Mutating a minibinder against a phage transcriptional activator

The target is a transcriptional activator from unclassified Caudoviricetes, possibly one domain of it.

Target sequence: MSRPKYLWHDYVKKSIMCSFGCDMAQAQGAAQKAKFDEAVKNVLEKTESQYRGKERLAMIDLVYRKRRYNIPGAAVQLHISEGTARDWNREFVYAVAEEMGYL

Starting binder sequence: SEEEEELAEFVGFGVDIFLKLASRSPGMSVDEIMDEALDLTAAEIRKEGSEEEAEDFIKIIGAAMILAIQFLAEAEED

Predicted starting complex, target first:
């Protein structure tokens, strides 16, 4: 089997959802969940310090904690472009992957 | 149950190792990375369980890891 790129991507996205309380995202052992919870916490702290950090955190909350919003819906709610919301989501997901050592 | 919890712990351990090896080993194929992740997971199981029952558990964990990682490979295009 050839080597796929970004094997971590779906795993990290679902693990983030589990960190925000989605029981259906994937099953993890307590040790692995604890590692992801710490990574997410660390990334959220770093995100708050970034340019427009509070807006970035609001977007993350709408998409992952409330889960009533997809990326376009969160963009409308926050009055930002879809491109901005997609960039902020990608940056968040990649930051968690980097914190876990998958990059 | 305790068995389901152990399954989740070791599958999580193995997938984590697989993903770290994938990022660190650009010259290895997925099959080579899988074999190494399975070997390391088996070693961890043997350290924490009784040796005689460990081999059946290792086979179950290995099958679960292979399925989980194949699913990730199929989902990569998103």

All structures here are computed rather than measured, so read every effect on binding as a prediction.

1. Can I order D16Y with F71Q without worrying about losing binding? In the template, the best design so far and for now the starting one, D16 on helix 1 forms a salt bridge with target K35, hydrogen bonds to target Y102 and rests against target Q32. Binder F71, on helix 3, grazes target D10 and K14. No, predicted binding drops sharply, and the variant has no reliable placement on the target. Tyrosine probably fits poorly where a small carboxylate pairs with a lysine, though F71Q may contribute. The template stays.

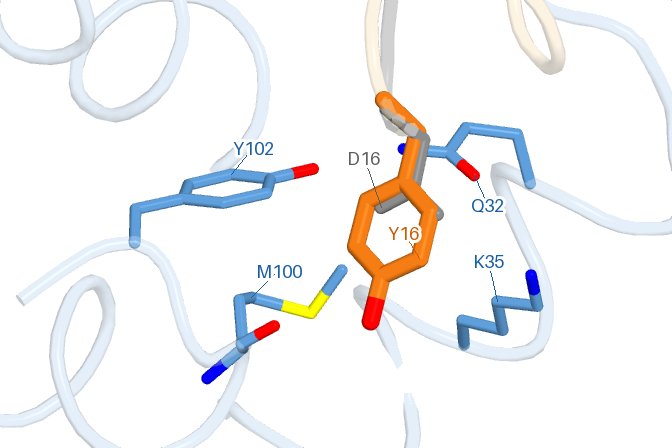
D16Y is overlaid on the template's pose, with the old side chain gray, the new one orange, and target Q32, K35, M100 and Y102 blue. The close-ups each come from a single predicted structure, whose polar contacts are dashed; the text counts only contacts that most of the models share.

2. How should P26K with E76A compare with the template? Binder P26, in a loop, hydrogen bonds through its backbone to target R3, while E76 on helix 3 has no lasting contact. Binding is predicted to be greatly impaired, with no dependable docked structure. Proline may hold the loop in a shape that flexible lysine cannot, but this trial does not separate the mutations. Neither is kept.

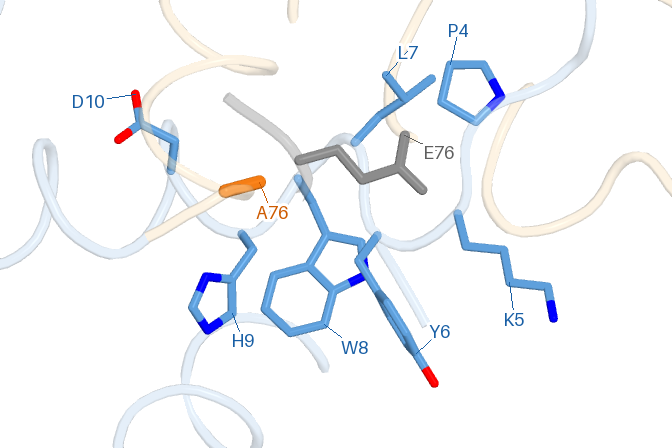
E76A is overlaid on the template's pose beside target residues P4 through D10.

3. Does L19F with E76A make this a weaker binder? Binder L19, on helix 1, nestles among target L7, W8, Y11 and Y102, and binder E76 has no steady partner. No, it is predicted to be a stronger one, and both mutations enter the template. F19 meets the same residues, A76 lies against target P4, and binder D16 gains a hydrogen bond to target Q32. A phenyl ring plausibly fills this largely aromatic pocket better, though the credit may be shared. Since E76A is tolerated here, P26K looks the likelier culprit in trial 2.

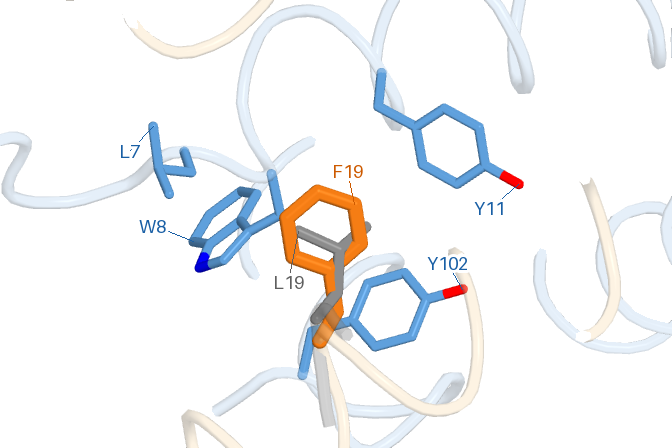
L19F is shown among target L7, W8, Y11 and Y102.

4. Is it safe to order E9T with F19M? On helix 1, binder E9 leans on target G29 and hydrogen bonds to the backbone of target A30, while binder F19 occupies the aromatic pocket. No, binding is expected to fall steeply, and the template stays. No trustworthy complex emerges. Flexible methionine may be a poor substitute for a flat ring, and beta-branched threonine may weaken the helix.

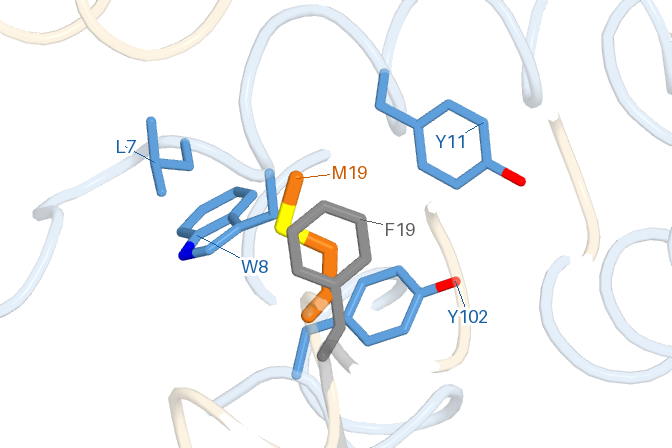
F19M is shown with target L7, W8, Y11 and Y102.

5. What is the expected effect of S23A with A68M? Binder S23, on helix 1, hydrogen bonds to the backbone of target G101 and touches target Y102 and L103. Binder A68, on helix 3, makes no regular contact. Predicted binding improves, and both mutations are carried forward. A23 gives up the hydrogen bond but keeps its other contacts, and M68 reaches target Y11. Extra nonpolar cover for that ring, or alanine's preference for helices, could outweigh the lost bond.

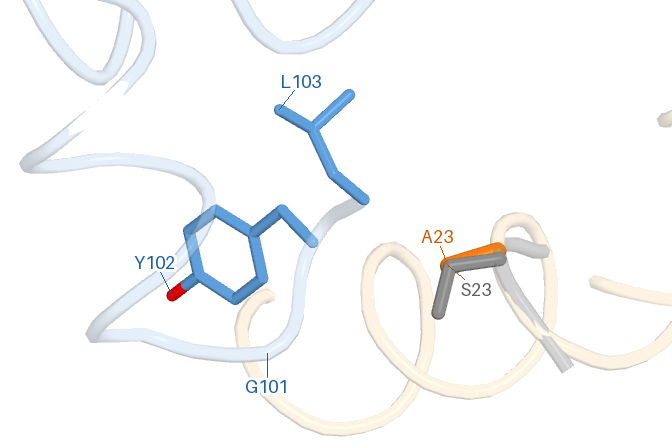
S23A is shown beside target G101, Y102 and L103.

6. Does G12Y with A23M weaken binding? Both sit on helix 1, where G12 just brushes target Q32 and A23 sits against target Y102 and L103. Yes, modelled binding is far weaker, and the template is unchanged. The variant finds no convincing position on the target. Both mutations put large side chains where very small ones face the target, so crowding at either site is a reasonable guess.

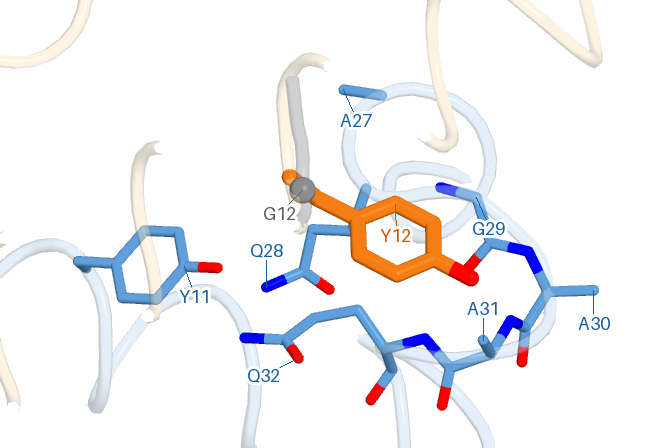
G12Y is overlaid on the template's pose near target Y11 and A27 through Q32.

7. Can I order E9Q with L72I and expect to keep binding? Binder E9 lies along target G29 and A30 and hydrogen bonds to the backbone of A30 and A31. Binder L72, on helix 3, contacts target D10 and Y11. No, predicted binding drops, so neither is kept. Q9 only skims target G29, and I72 keeps target Y11 but loses D10. Binder A8 gains a backbone hydrogen bond with target G29, and binder A76 settles against target L7, apparently without compensating. Isoleucine's branching may suit this helical site less well, although the lost charge at position 9 could also matter.

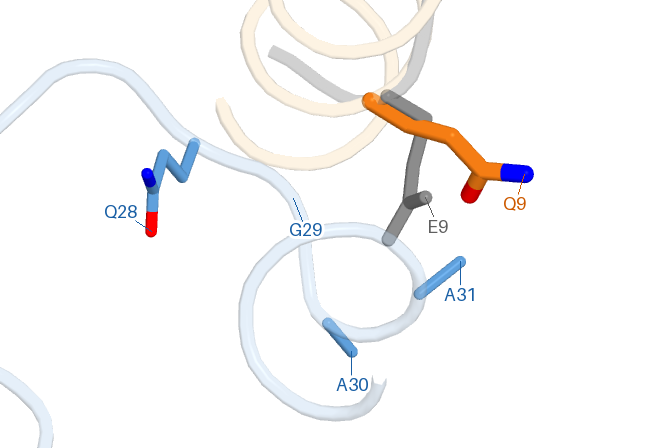
E9Q is shown with target Q28, G29, A30 and A31.

8. Where should E9D with F18E stand relative to the template? Binder E9 hydrogen bonds to the backbone of target A30 and A31, and F18 on helix 1 covers target L7. Binding is predicted to be severely impaired, with no credible bound arrangement, and the template stays. Placing a charge against a leucine is probably costly, and aspartate's shorter reach may add to the damage.

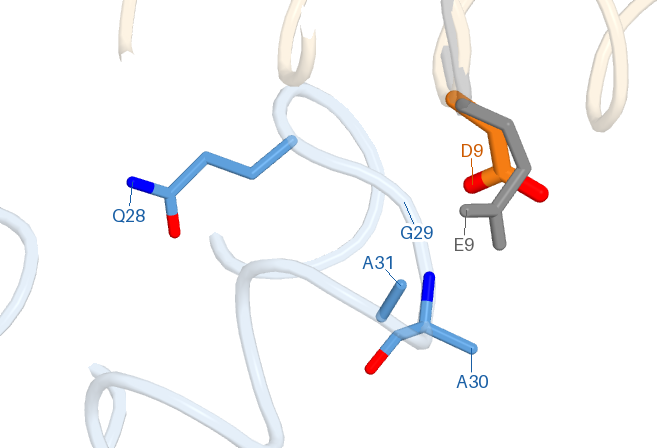
E9D is overlaid on the template's pose beside target Q28 through A31.

9. Is the binder weaker with F18T and L72F? Binder F18 touches target L7, and binder L72 touches target D10 and Y11. Yes, it is predicted to be weaker, and both mutations are dropped. F72 retains its partners, whereas T18 loses hold of target L7, which binder V30 now contacts. Together with trial 8, this suggests that position 18 needs a sizable nonpolar side chain, though neither trial isolates it.

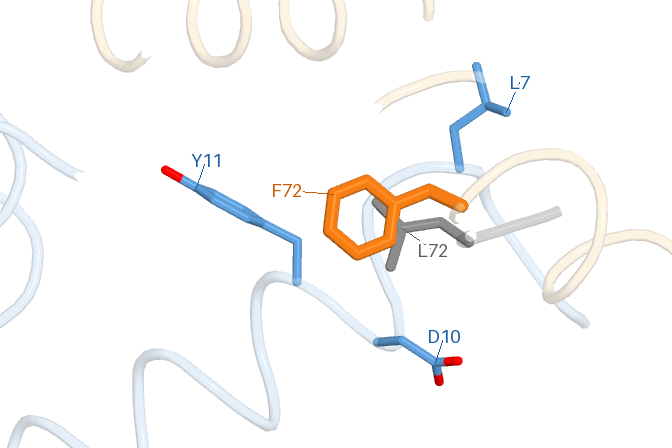
L72F is shown with target L7, D10 and Y11.

10. Can I order A23Q with A76K without risking binding? Binder A23 fits against target Y102 and L103, and binder A76 lightly touches target L7. No, a large loss is predicted, and the template stays. The binder's placement becomes uncertain. Glutamine may be too large for position 23, as methionine may be in trial 6, and lysine at 76 brings positive charge toward the target's basic N-terminal stretch.

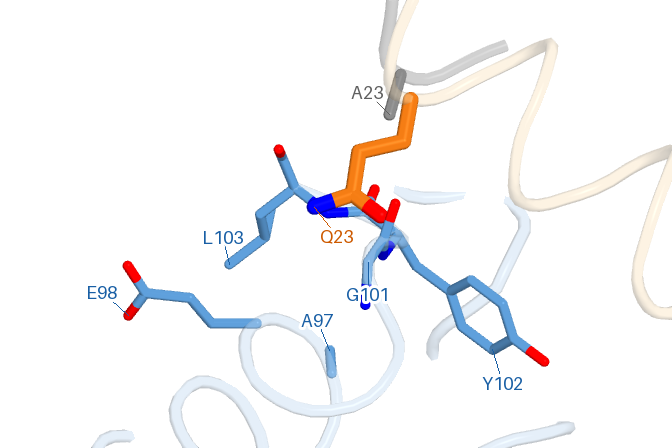
A23Q is overlaid on the template's pose near target A97, E98, G101, Y102 and L103.

11. What should E32Q with M34R do to binding? Both binder residues lie on helix 2, without steady contact with the target. Expected binding is comparable to that of the template, which is retained. Neither new side chain engages the target, although binder A76 sits more firmly on target L7. These positions probably tolerate changes in charge because they lie outside the interface.

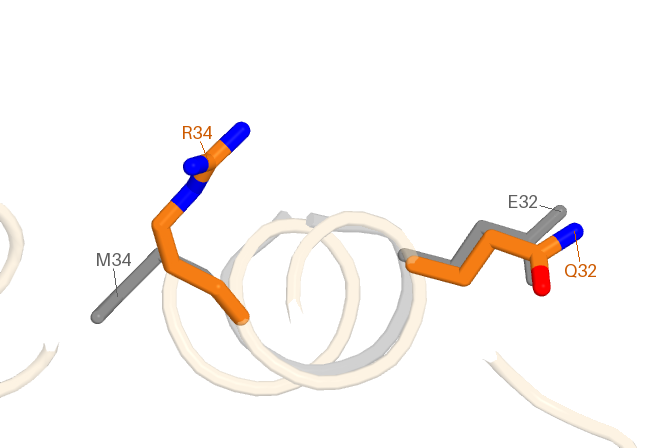
E32Q and M34R are shown, with no target residue near enough to draw.

12. Does K20V with A76Y loosen the binder's hold? Binder K20, on helix 1, rests on target Y102 close to the like charge of target K35, and binder A76 grazes target L7. Yes, predicted binding is much weaker, and neither mutation is kept. No well-defined complex forms in the model. Any relief of charge repulsion seems outweighed, perhaps because valine is short and less suited to helices, or because tyrosine crowds the target near L7.

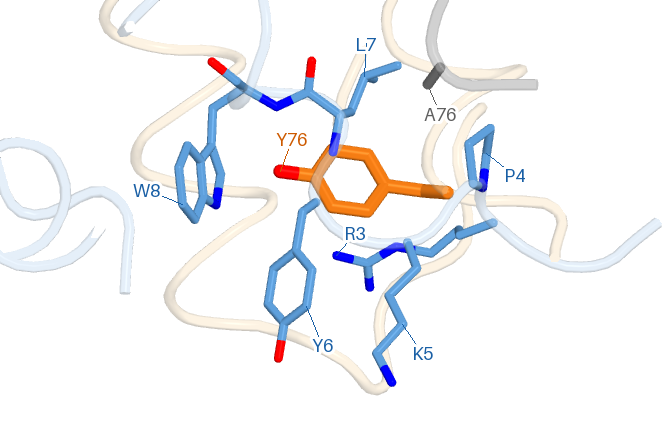
A76Y is overlaid on the template's pose beside target R3 through W8.

13. Could I order K20G with P26L and not lose binding? Binder K20 lies against target Y102, and the backbone of binder P26 hydrogen bonds to target R3. No, computed binding falls a long way, leaving the docking unresolved and the template as it is. Glycine removes a contacting side chain and tends to loosen helices, while leucine frees the loop from proline's constraint. Either could be responsible, as both positions also figure in earlier steep losses.

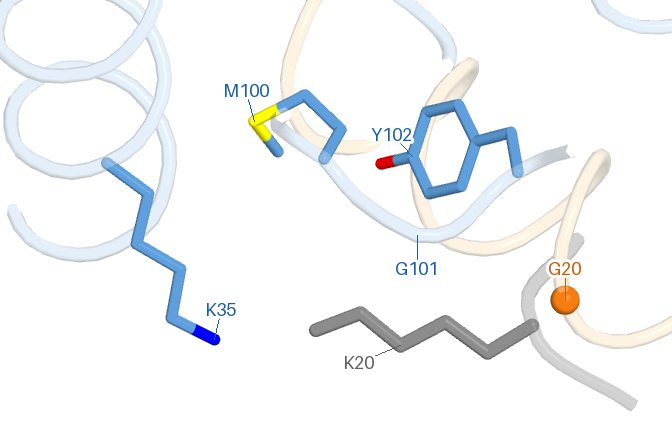
K20G is overlaid on the template's pose near target K35, M100, G101 and Y102.

14. How is V15M with S25N expected to fare against the template? Binder V15, on helix 1, touches target Y11, and S25 in the loop makes a backbone hydrogen bond to target R3. Binding is predicted to improve, and both mutations join the template. M15 still contacts target Y11, while N25 has no consistent partner. The contacts alone do not explain the gain. Methionine may mould to the ring and suit the helix better than valine, or asparagine may favor the loop's turn.

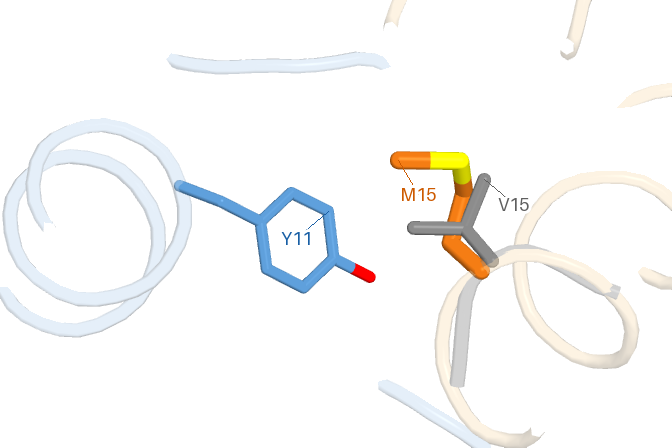
V15M is shown beside target Y11.

15. Does E9S with M28L give a weaker binder? Binder E9 contacts target G29 and hydrogen bonds to the backbone of target A30 and A31, while binder M28, in the loop, has no steady contact. No, predicted binding is essentially unchanged, and the template stays. S9 only brushes target Q28, G29 and A30, L28 remains unengaged, and binder A8 gains contact with target A27. The glutamate's hydrogen bonds thus seem dispensable here, which cautions against blaming position 9 alone in trials 4, 7 and 8.

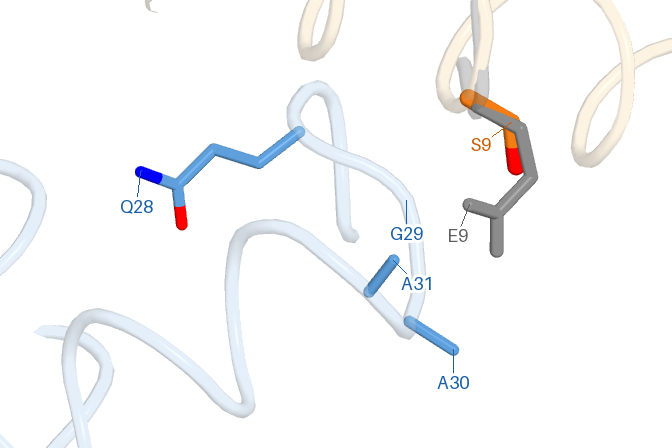
E9S is shown with target Q28, G29, A30 and A31.

16. Can I order F71E with E77N without worrying about binding? Both lie on the binder's helix 3, and neither has a lasting target contact in this template. Yes, predicted binding holds about steady, though the mutations are not adopted. The new side chains also stay unengaged, which probably explains the tolerance and points to D16Y as the likelier problem in trial 1.

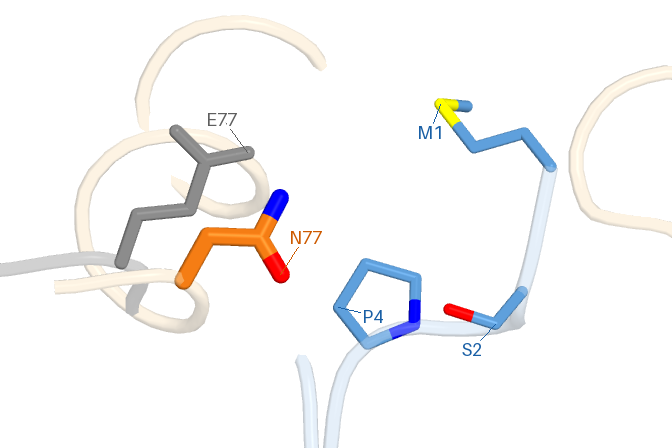
E77N is shown near target M1, S2 and P4.

The best design overall comes from trial 14. It carries V15M, L19F, S23A, S25N, A68M and E76A, has a confidently modelled interface, and is predicted to bind far better than the start.

Final binder sequence: SEEEEELAEFVGFGMDIFFKLAARNPGMSVDEIMDEALDLTAAEIRKEGSEEEAEDFIKIIGAAMILMIQFLAEAAED

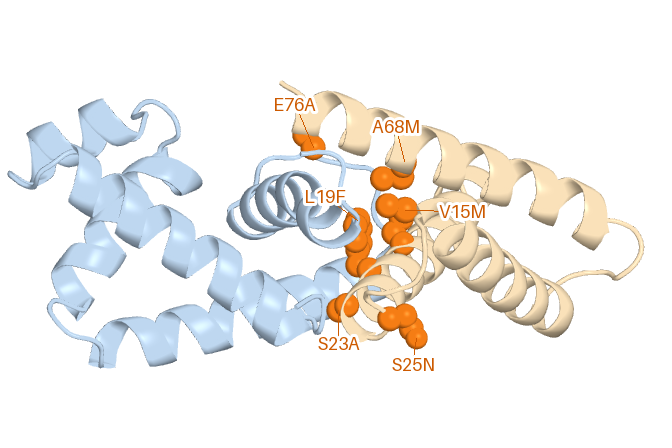
The whole final complex is shown with the target pale blue, the binder pale orange, and side chains that differ from the start as orange spheres.

The predictions favor a nonpolar binder face over target L7, W8, Y11 and Y102, with an aromatic F19 at its center, a large F18 against target L7, and M15, M68 and L72 around target Y11. Beside it, they favor a small acidic residue at binder position 16, paired with target K35 and Y102. Binder A8 and E9 hydrogen bond to the target backbone from G29 to A31, although serine appears tolerated at 9. Side chains are best kept small at binder positions 12, 23 and 76, with lysine retained at 20 and proline at 26.

The predictions argue against bulk at those small sites, polar replacements at 18, and loss of the ring at 19 or the acid at 16. Binder positions 28, 32, 34, 71 and 77 look more forgiving. Because every trial changes two residues, each preference for a single position remains an inference.